# Variants of a minibinder against RNA pyrophosphohydrolase

The target is RNA pyrophosphohydrolase from *Thioalkalivibrio sulfidiphilus*.

Target sequence: MIDCDGYRPNVGIILSNQERRLFWAKRIGQQAWQFPQGGIRRDESPLDAMYRELAEETGLGPEHVEVIGKTRDWLRYRLPKHLIRRHSNPVCIGQKQIWFMLRLVGDETCVRLDSVQPAEFDSWRWVDYWRPMREVVFFKRHVYRRALRELAPLLFPEGMPGQQRQPRTRSGA

Starting binder sequence: SLRELLKAGQKASLKAVEDIFQNTIDEMDLIVDAYAGRGDHASAKAVERLFDKFEDFMQDIHEDVKEGFEEMIDEVDRL

Co-folded model of the target and the binder:
């Protein structure tokens, strides 16, 4: 349900493989890539919503994944002005999301994008950790950044690749 | 064509806005990390609140640029 500030509760799913690359899916019929996500129903916990959306959008069940963490607080994004339905009561101005970090423990061949109709995605791939933040539609980008930054230590307890990059010194050539 | 010119302008303008956003956020993240690393969590939090304002501002700019070009393209399509 839409809260008093106009935000609809939602869950997002960041699914990592054993190589710590992320599941990245293309919306059916569009040139738009995103993580799986969906609304939380009345009387549904964020965790239950996450498993329902995982099953609906990827065909994966609890036996295929390990939940390794989630974001602590709601992360909010506003919808673009042209997508806001001004005639609604209450008006929905955006989404507020809890993001779950999952690790794939089952076989990736179990991914099924056609578990429900109409399907949400028509293809998927593994991508480097930061790629989704740069590719997602702009109005979601800051939420993706905050989720990925908060959850990164769960997947990279030793530190992110590239965060340890030093300027190349010429003396050691 | 005029339509192709406007679409190219839109793409370039949106990319410029997105690049400014990304570069600024990357620098702000470094500043937040530096404050937090020194134990100055009050300053780190204050910078994060400025992030929120900056993000909203850049989203508004991005939307206005996109919509402004779309309106001009729609006018061309009606010629």
């Amino acid at each position: 349900m839409i809260d008093c500030d106009g935000y609809r509760p939602n869950v997002g799913i960041i699914l990592s493989n054993q190589e710590r690359r992320l599941f990245w899916a293309k919306r059916i019929g569009q040139q738009a890539w995103q993580f799986p996500q969906g609304g939380i129903r009345r009387d549904e916990s964020p965790l239950d919503a996450m498993y329902r959306e995982l099953a609906e959008e990827t065909g994966l069940g609890p036996e295929h994944v390990e939940v390794i963490g989630k974001t602590r607080d709601w992360l909010r994004y506003r919808l673009p002005k042209h997508l806001i339905r001004r005639h609604s009561n209450p008006v929905c101005i955006g989404q507020k999301q809890i993001w779950f970090m999952l690790r794939l423990v089952g076989d990736e061949t179990c991914v099924r994008l056609d578990s429900v109709q109409p399907a949400e995605f028509d293809s998927w791939r593994w991508v480097d950790y930061w790629r989704p933040m740069r590719e997602v539609v702009f109005f979601k980008r800051h939420v993706y950044r905050r989720a990925l930054r908060e959850l990164a230590p769960l997947l990279f307890p030793e530190g992110m690749p590239g965060q340890q990059r030093q300027p190349r010194t010429r003396s050691g050539a | 064509s005029l339509r192709e010119l406007l679409k190219a302008g839109q793409k370039a303008s949106l990319k410029a806005v997105e690049d400014i956003f990304q570069n600024t956020i990357d620098e702000m993240d470094l500043i937040v990390d530096a404050y937090a690393g020194r134990g100055d969590h009050a300053s780190a939090k204050a910078v994060e609140r400025l992030f929120d304002k900056f993000e909203d501002f850049m989203q508004d700019i991005h939307e206005d640029v996109k919509e402004g070009f779309e309106e001009m393209i729609d006018e061309v399509d009606r010629l």

All structures and shifts in binding described here are computed, not measured.

## F51M and E67L

As far as predicted binding goes, F51M with E67L is neutral. On the binder's second helix, F51 only grazes target R145 and R146, and M51 makes no lasting contact. Position 67 brushes target H82 with either side chain. Neither position appears to contribute much in these forms, and the starting design remains the template, the best design so far.

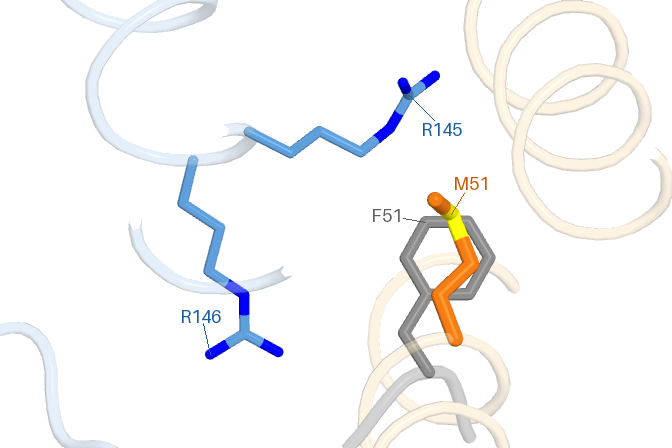
F51M beside target R145 and R146, with the old side chain gray, the new one orange and target residues blue. Each close-up shows one of several predicted models, with close polar atoms joined by dashes; some don't hold up in repeat predictions, and the text doesn't count them.

## E18L

E18L makes predicted binding weaker. In the template, E18 on the first helix rests against target F138 and forms a salt bridge with R141. Leucine cannot pair with arginine, which may explain the loss, although the variant cannot be placed reliably on the target. E18 stays.

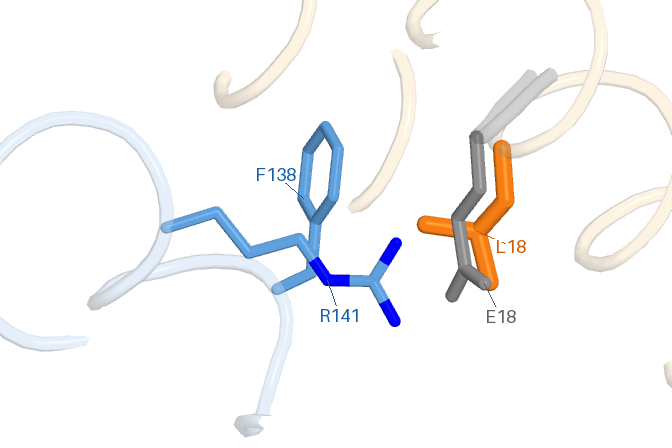
E18L with target F138 and R141.

## E18Q and D64G

With E18Q and D64G on the binder, predicted binding is down against the template. Glutamine removes the charge that pairs with target R141, while glycine replaces an aspartate that only skims target K81 and may loosen the second helix. The modelled placement is uncertain, so either change could be responsible. Neither is kept.

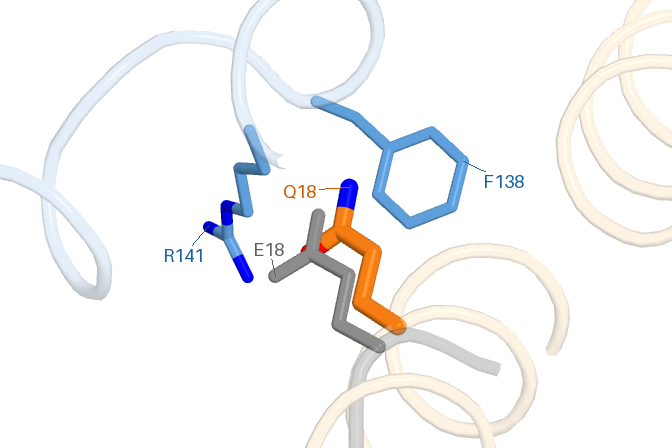
E18Q with target F138 and R141.

## F21Y

For binding the target, F21Y is predicted to be beneficial. F21 on the first helix lies against target F138; tyrosine preserves that aromatic contact and also reaches R141. A ring with a polar tip plausibly suits a site where an aromatic residue borders charged ones. This variant becomes the template.

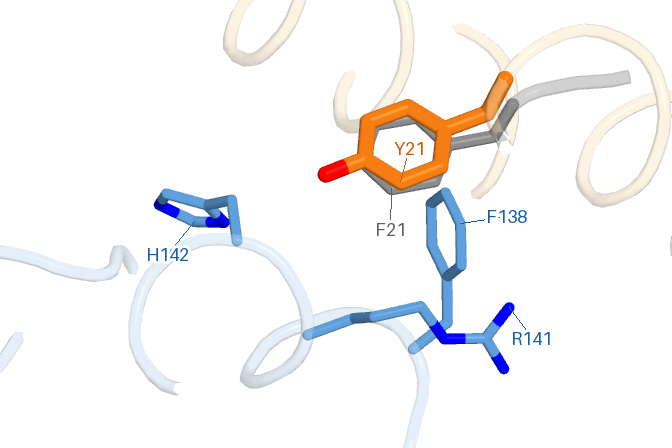
F21Y among target F138, R141 and H142.

## D29Q and E63Y

D29Q with E63Y makes predicted binding much weaker. Binder D29 forms salt bridges with target R145 and R149, and binder E63 sits against target loop residue P80. The variant removes an acid from each helix, but it has no dependable bound model to show which change matters. The template is unchanged.

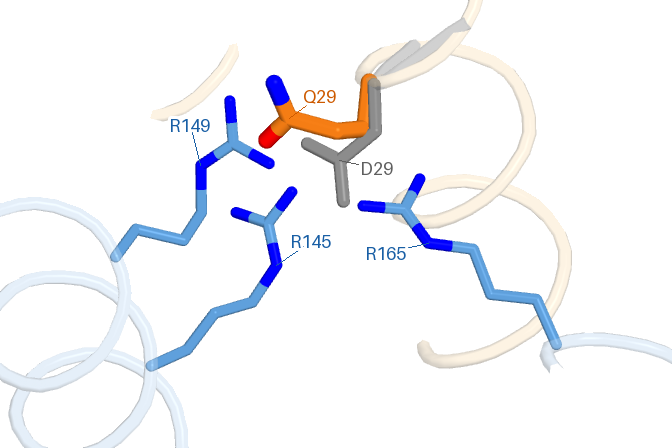
D29Q, with the variant laid onto the template's pose, near target R145, R149 and R165.

## D29Y and D56S

With D29Y and D56S, computed binding is level with the template. Y29 exchanges the salt bridges to target R145 and R149 for packing against both and a hydrogen bond to R145. S56 loses a backbone hydrogen bond to target R78. The new contacts may offset the lost ones, and neither change is adopted.

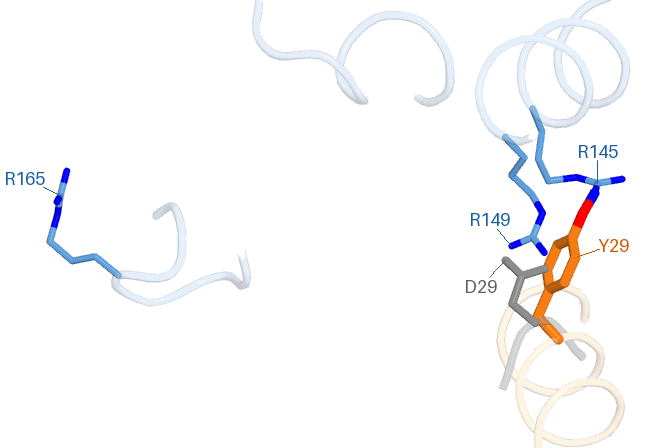
D29Y with target R145, R149 and R165.

## L30Y and F51E

In terms of predicted binding, L30Y with F51E is strongly beneficial. Where F51 only brushes target R145, E51 forms a salt bridge with R146; position 30 has no persistent contact before or after. Binder E27 also gains a bridge to target R165 and binder E48 engages R146, while binder E55 loses its bridge to R145. An acid facing this arginine-rich helix is the likelier cause, though the changes are not tested separately. Both enter the template.

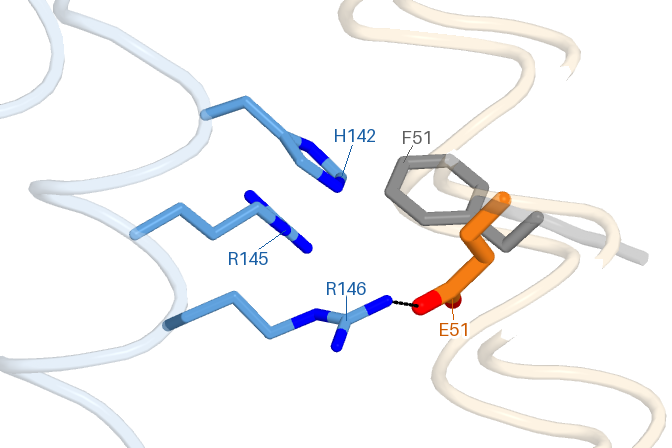
F51E beside target H142, R145 and R146.

## E27R and D29Y

E27R with D29Y makes modelled binding far weaker. R27 loses the salt bridge to target R165, and Y29 lies against target R149 without bridging to it or R145. Binder I25, E48 and D52 also lose contacts. Since D29Y was tolerated in an earlier pairing, the cost may reflect the charge reversal, the combined loss of acids or the different template. Both changes are dropped.

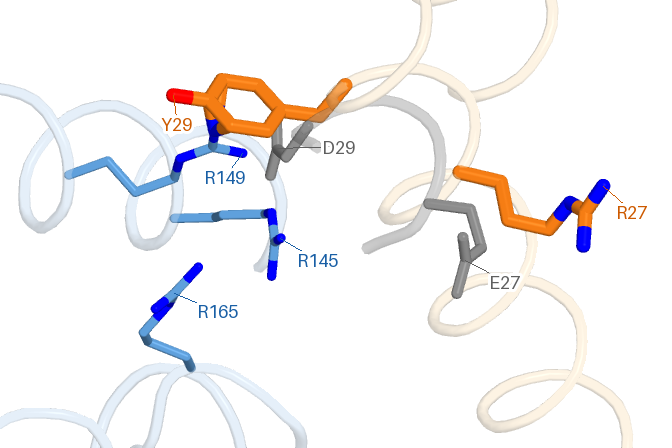
D29Y and E27R with target R145, R149 and R165.

## E48T

E48T leaves predicted binding flat against the template. On the second helix, T48 retains the backbone hydrogen bond to target R146, which needs no particular side chain, but gives up packing there. The bridge from binder E27 to target R165 also disappears, suggesting that neither lost contact is essential. The template keeps E48.

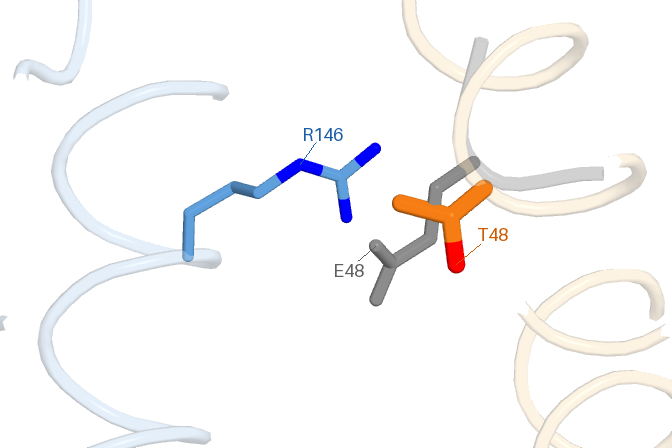
E48T beside target R146.

## I25M and E63D

As far as computed binding goes, I25M with E63D is neutral. Methionine covers target H142 and R145, as isoleucine does. D63 stays against target P80 and K81 and adds a hydrogen bond to the K81 backbone. Binder K66 now meets target H82, but binder Q59 loses its bond to the target R78 backbone. Gains and losses may cancel, and the template stands.

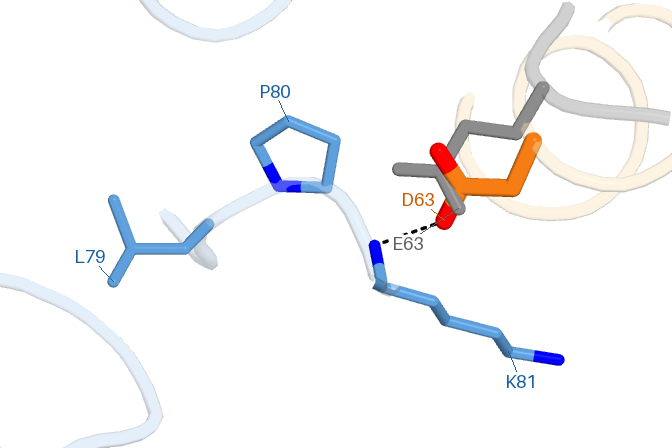
E63D along target L79, P80 and K81.

## Q22F and E63D

Q22F with E63D makes predicted binding weaker. On the first helix, F22 packs against target M133, R134 and R141, a region that Q22 only skims. D63 behaves as in the preceding variant, so suspicion falls on the phenylalanine. The contacts, which increase, do not explain the loss. Neither change is retained.

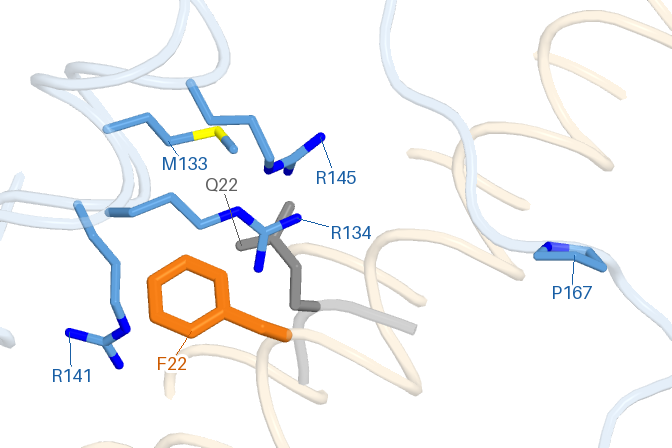
Q22F among target M133, R134, R141 and R145.

## I25A and K66Y

With I25A and K66Y, predicted binding is sharply up on the template. A25 still touches target R145 but no longer H142, and binder Y21 gains a hydrogen bond to R145 while leaving R141. Y66 settles against target H82, whereas K66 has no stable partner. Binder E51 gains contact with target H142 and binder E63 with the H82 backbone, although binder Q59 leaves target F139.

The smaller residue may make room for Y21 while the new ring extends the interface along the target loop, but their shares cannot be separated. Both join the template.

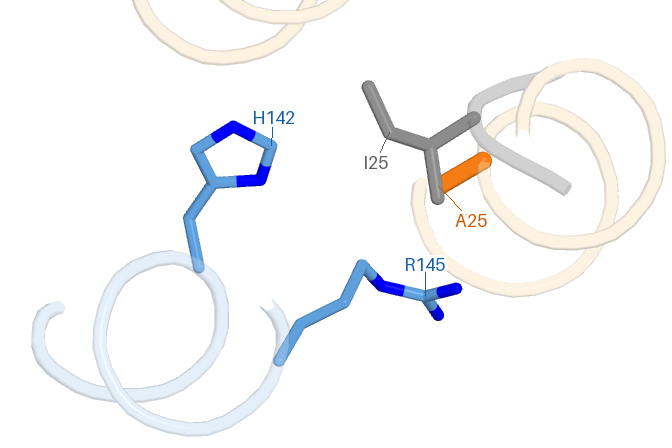
I25A beside target H142 and R145.

## E27N and D29Y

For predicted binding, E27N with D29Y is strongly detrimental. In this template E27 only grazes target R168, and N27 has no lasting contact. Y29 forfeits the salt bridges to target R145 and R149, while binder D33 loses its bridge to R149 and binder Y21 its hold on target H142. A bulky ring at 29 may disturb its neighbours, compounding the removal of two acids. The template is retained.

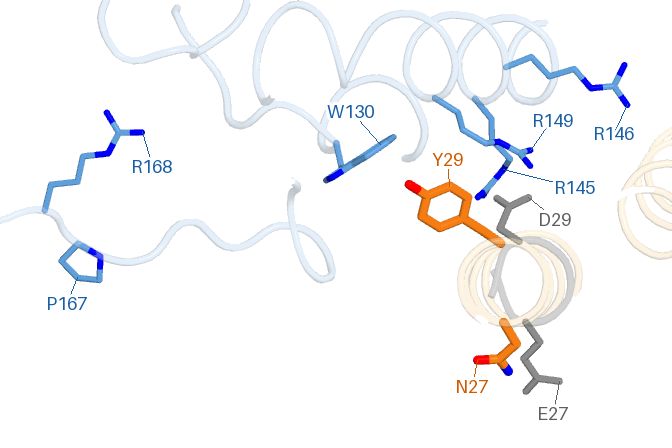
D29Y and E27N with target residues including R145, R149 and R168.

## A25L

A25L makes computed binding much weaker. Leucine still touches target R145, but binder Y21 loses its hydrogen bond to R145 and its packing on target H142, and its bond to H142 moves to that residue's backbone. The larger side chain probably displaces the tyrosine. This fits the similar showing of isoleucine and methionine, both bulky, and the gain that accompanies alanine. A25 stays.

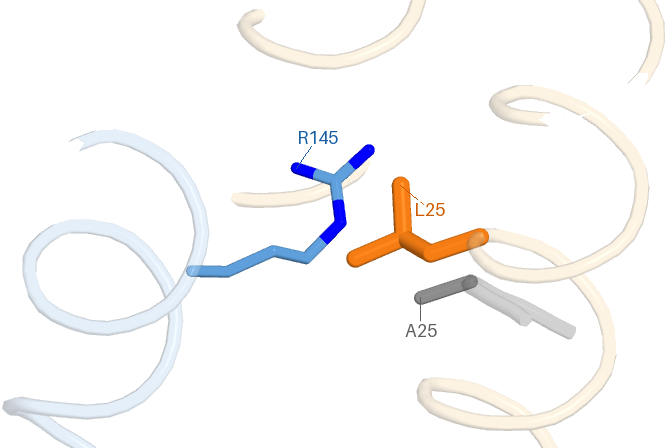
A25L beside target R145.

## E63D

With E63D alone, predicted binding is about even with the template. E63 lies along target P80, K81 and H82 and hydrogen bonds to H82. The shorter aspartate concentrates on K81, packing against it and bonding to its backbone. The loop appears to accept either acid, and E63 is kept.

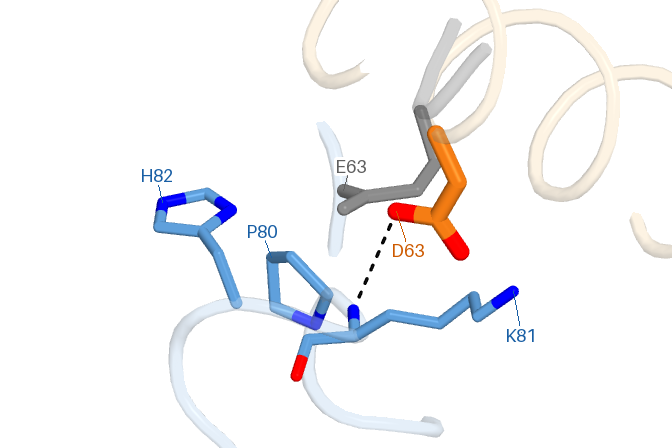
E63D along target P80, K81 and H82.

## E51R and D52R

As far as modelled binding goes, E51R with D52R is highly detrimental. In the template both acids contact target H142, and D52 forms a salt bridge with R146. The arginines instead put positive charge near target R146 and, from position 51, R149. Binder Y21, E48 and E63 also lose contacts. Charge repulsion is the likely cause, and the variant is set aside.

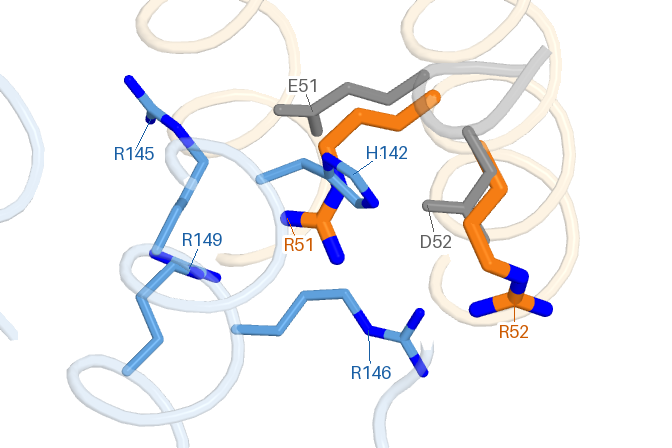
E51R and D52R with target H142, R145, R146 and R149.

## D29N

D29N makes essentially no difference to predicted binding. Asparagine gives up the salt bridges to target R145 and R149, yet hydrogen bonds to the former and packs against the latter. A small polar side chain thus seems sufficient here, even without charge. The template keeps D29.

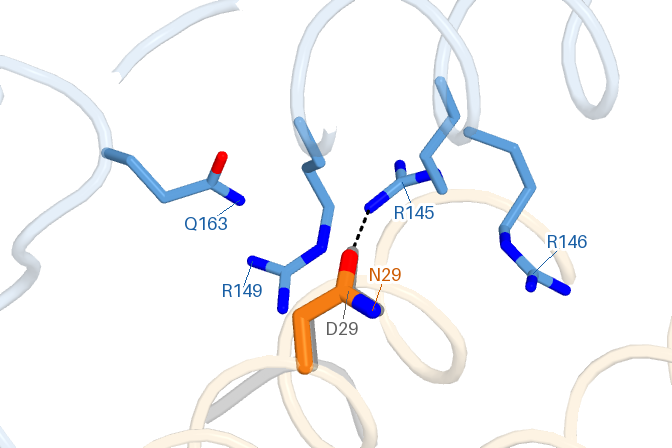
D29N with target R145, R146, R149 and Q163.

## E51F and D52S

With E51F and D52S, predicted binding falls far below the template. Both positions lose contact with target H142 and only brush R146, and binder Y21 loses its hydrogen bonds to target H142 and R145. A new bridge from binder E55 to R146 apparently cannot compensate. Since no positive charge is added, these acids seem to contribute more than the avoidance of repulsion. Neither change is kept.

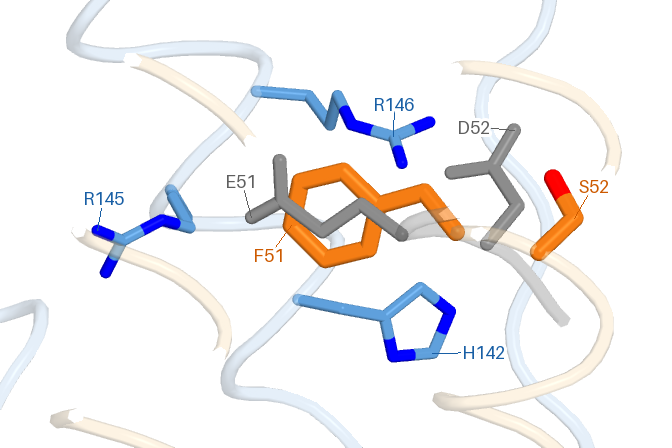
E51F and D52S with target H142, R145 and R146.

## Final design

The best design carries F21Y, I25A, L30Y, F51E and K66Y. Its predicted binding is far stronger than that of the start, and its interface is modelled with confidence.

Final binder sequence: SLRELLKAGQKASLKAVEDIYQNTADEMDYIVDAYAGRGDHASAKAVERLEDKFEDFMQDIHEDVYEGFEEMIDEVDRL

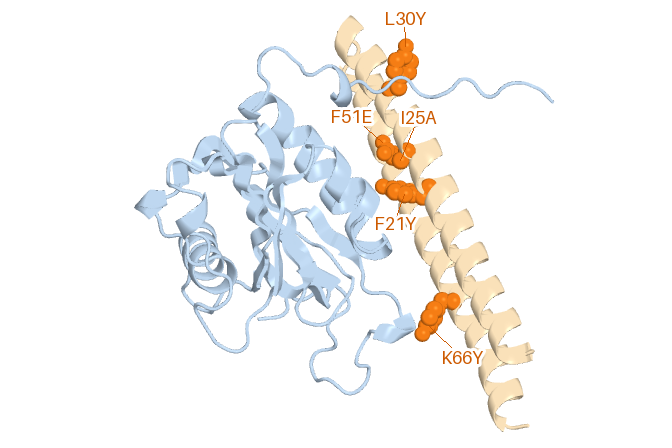
The final complex, with the target pale blue, the binder pale orange and side chains that differ from the start as orange spheres.

## What the target wants from a binder

The predictions favor an acidic face against the target's arginines. On the binder's first helix, E18 pairs with target R141, D26 with R134 and R145, D29 with R145 and R149, and D33 with R149. On the second, E51 and D52 face target H142 and R146, while D56 and D60 pair with R78.

Within that face, the models favor tyrosine at binder position 21, which packs against target F138 and hydrogen bonds to H142 and R145, with a small residue beside it at 25. The target loop from P80 to H82 accepts either acid at binder position 63. Tyrosines at 66 and 30 are each supported only as half of a pair, and only Y66 holds a target contact.

The predictions argue against leucine at 18 or 25, against replacing both acids at 51 and 52 and, less certainly, against phenylalanine at 22. Position 29 tolerates asparagine, but tyrosine there combined with loss of the acid at 27 is expected to weaken binding greatly.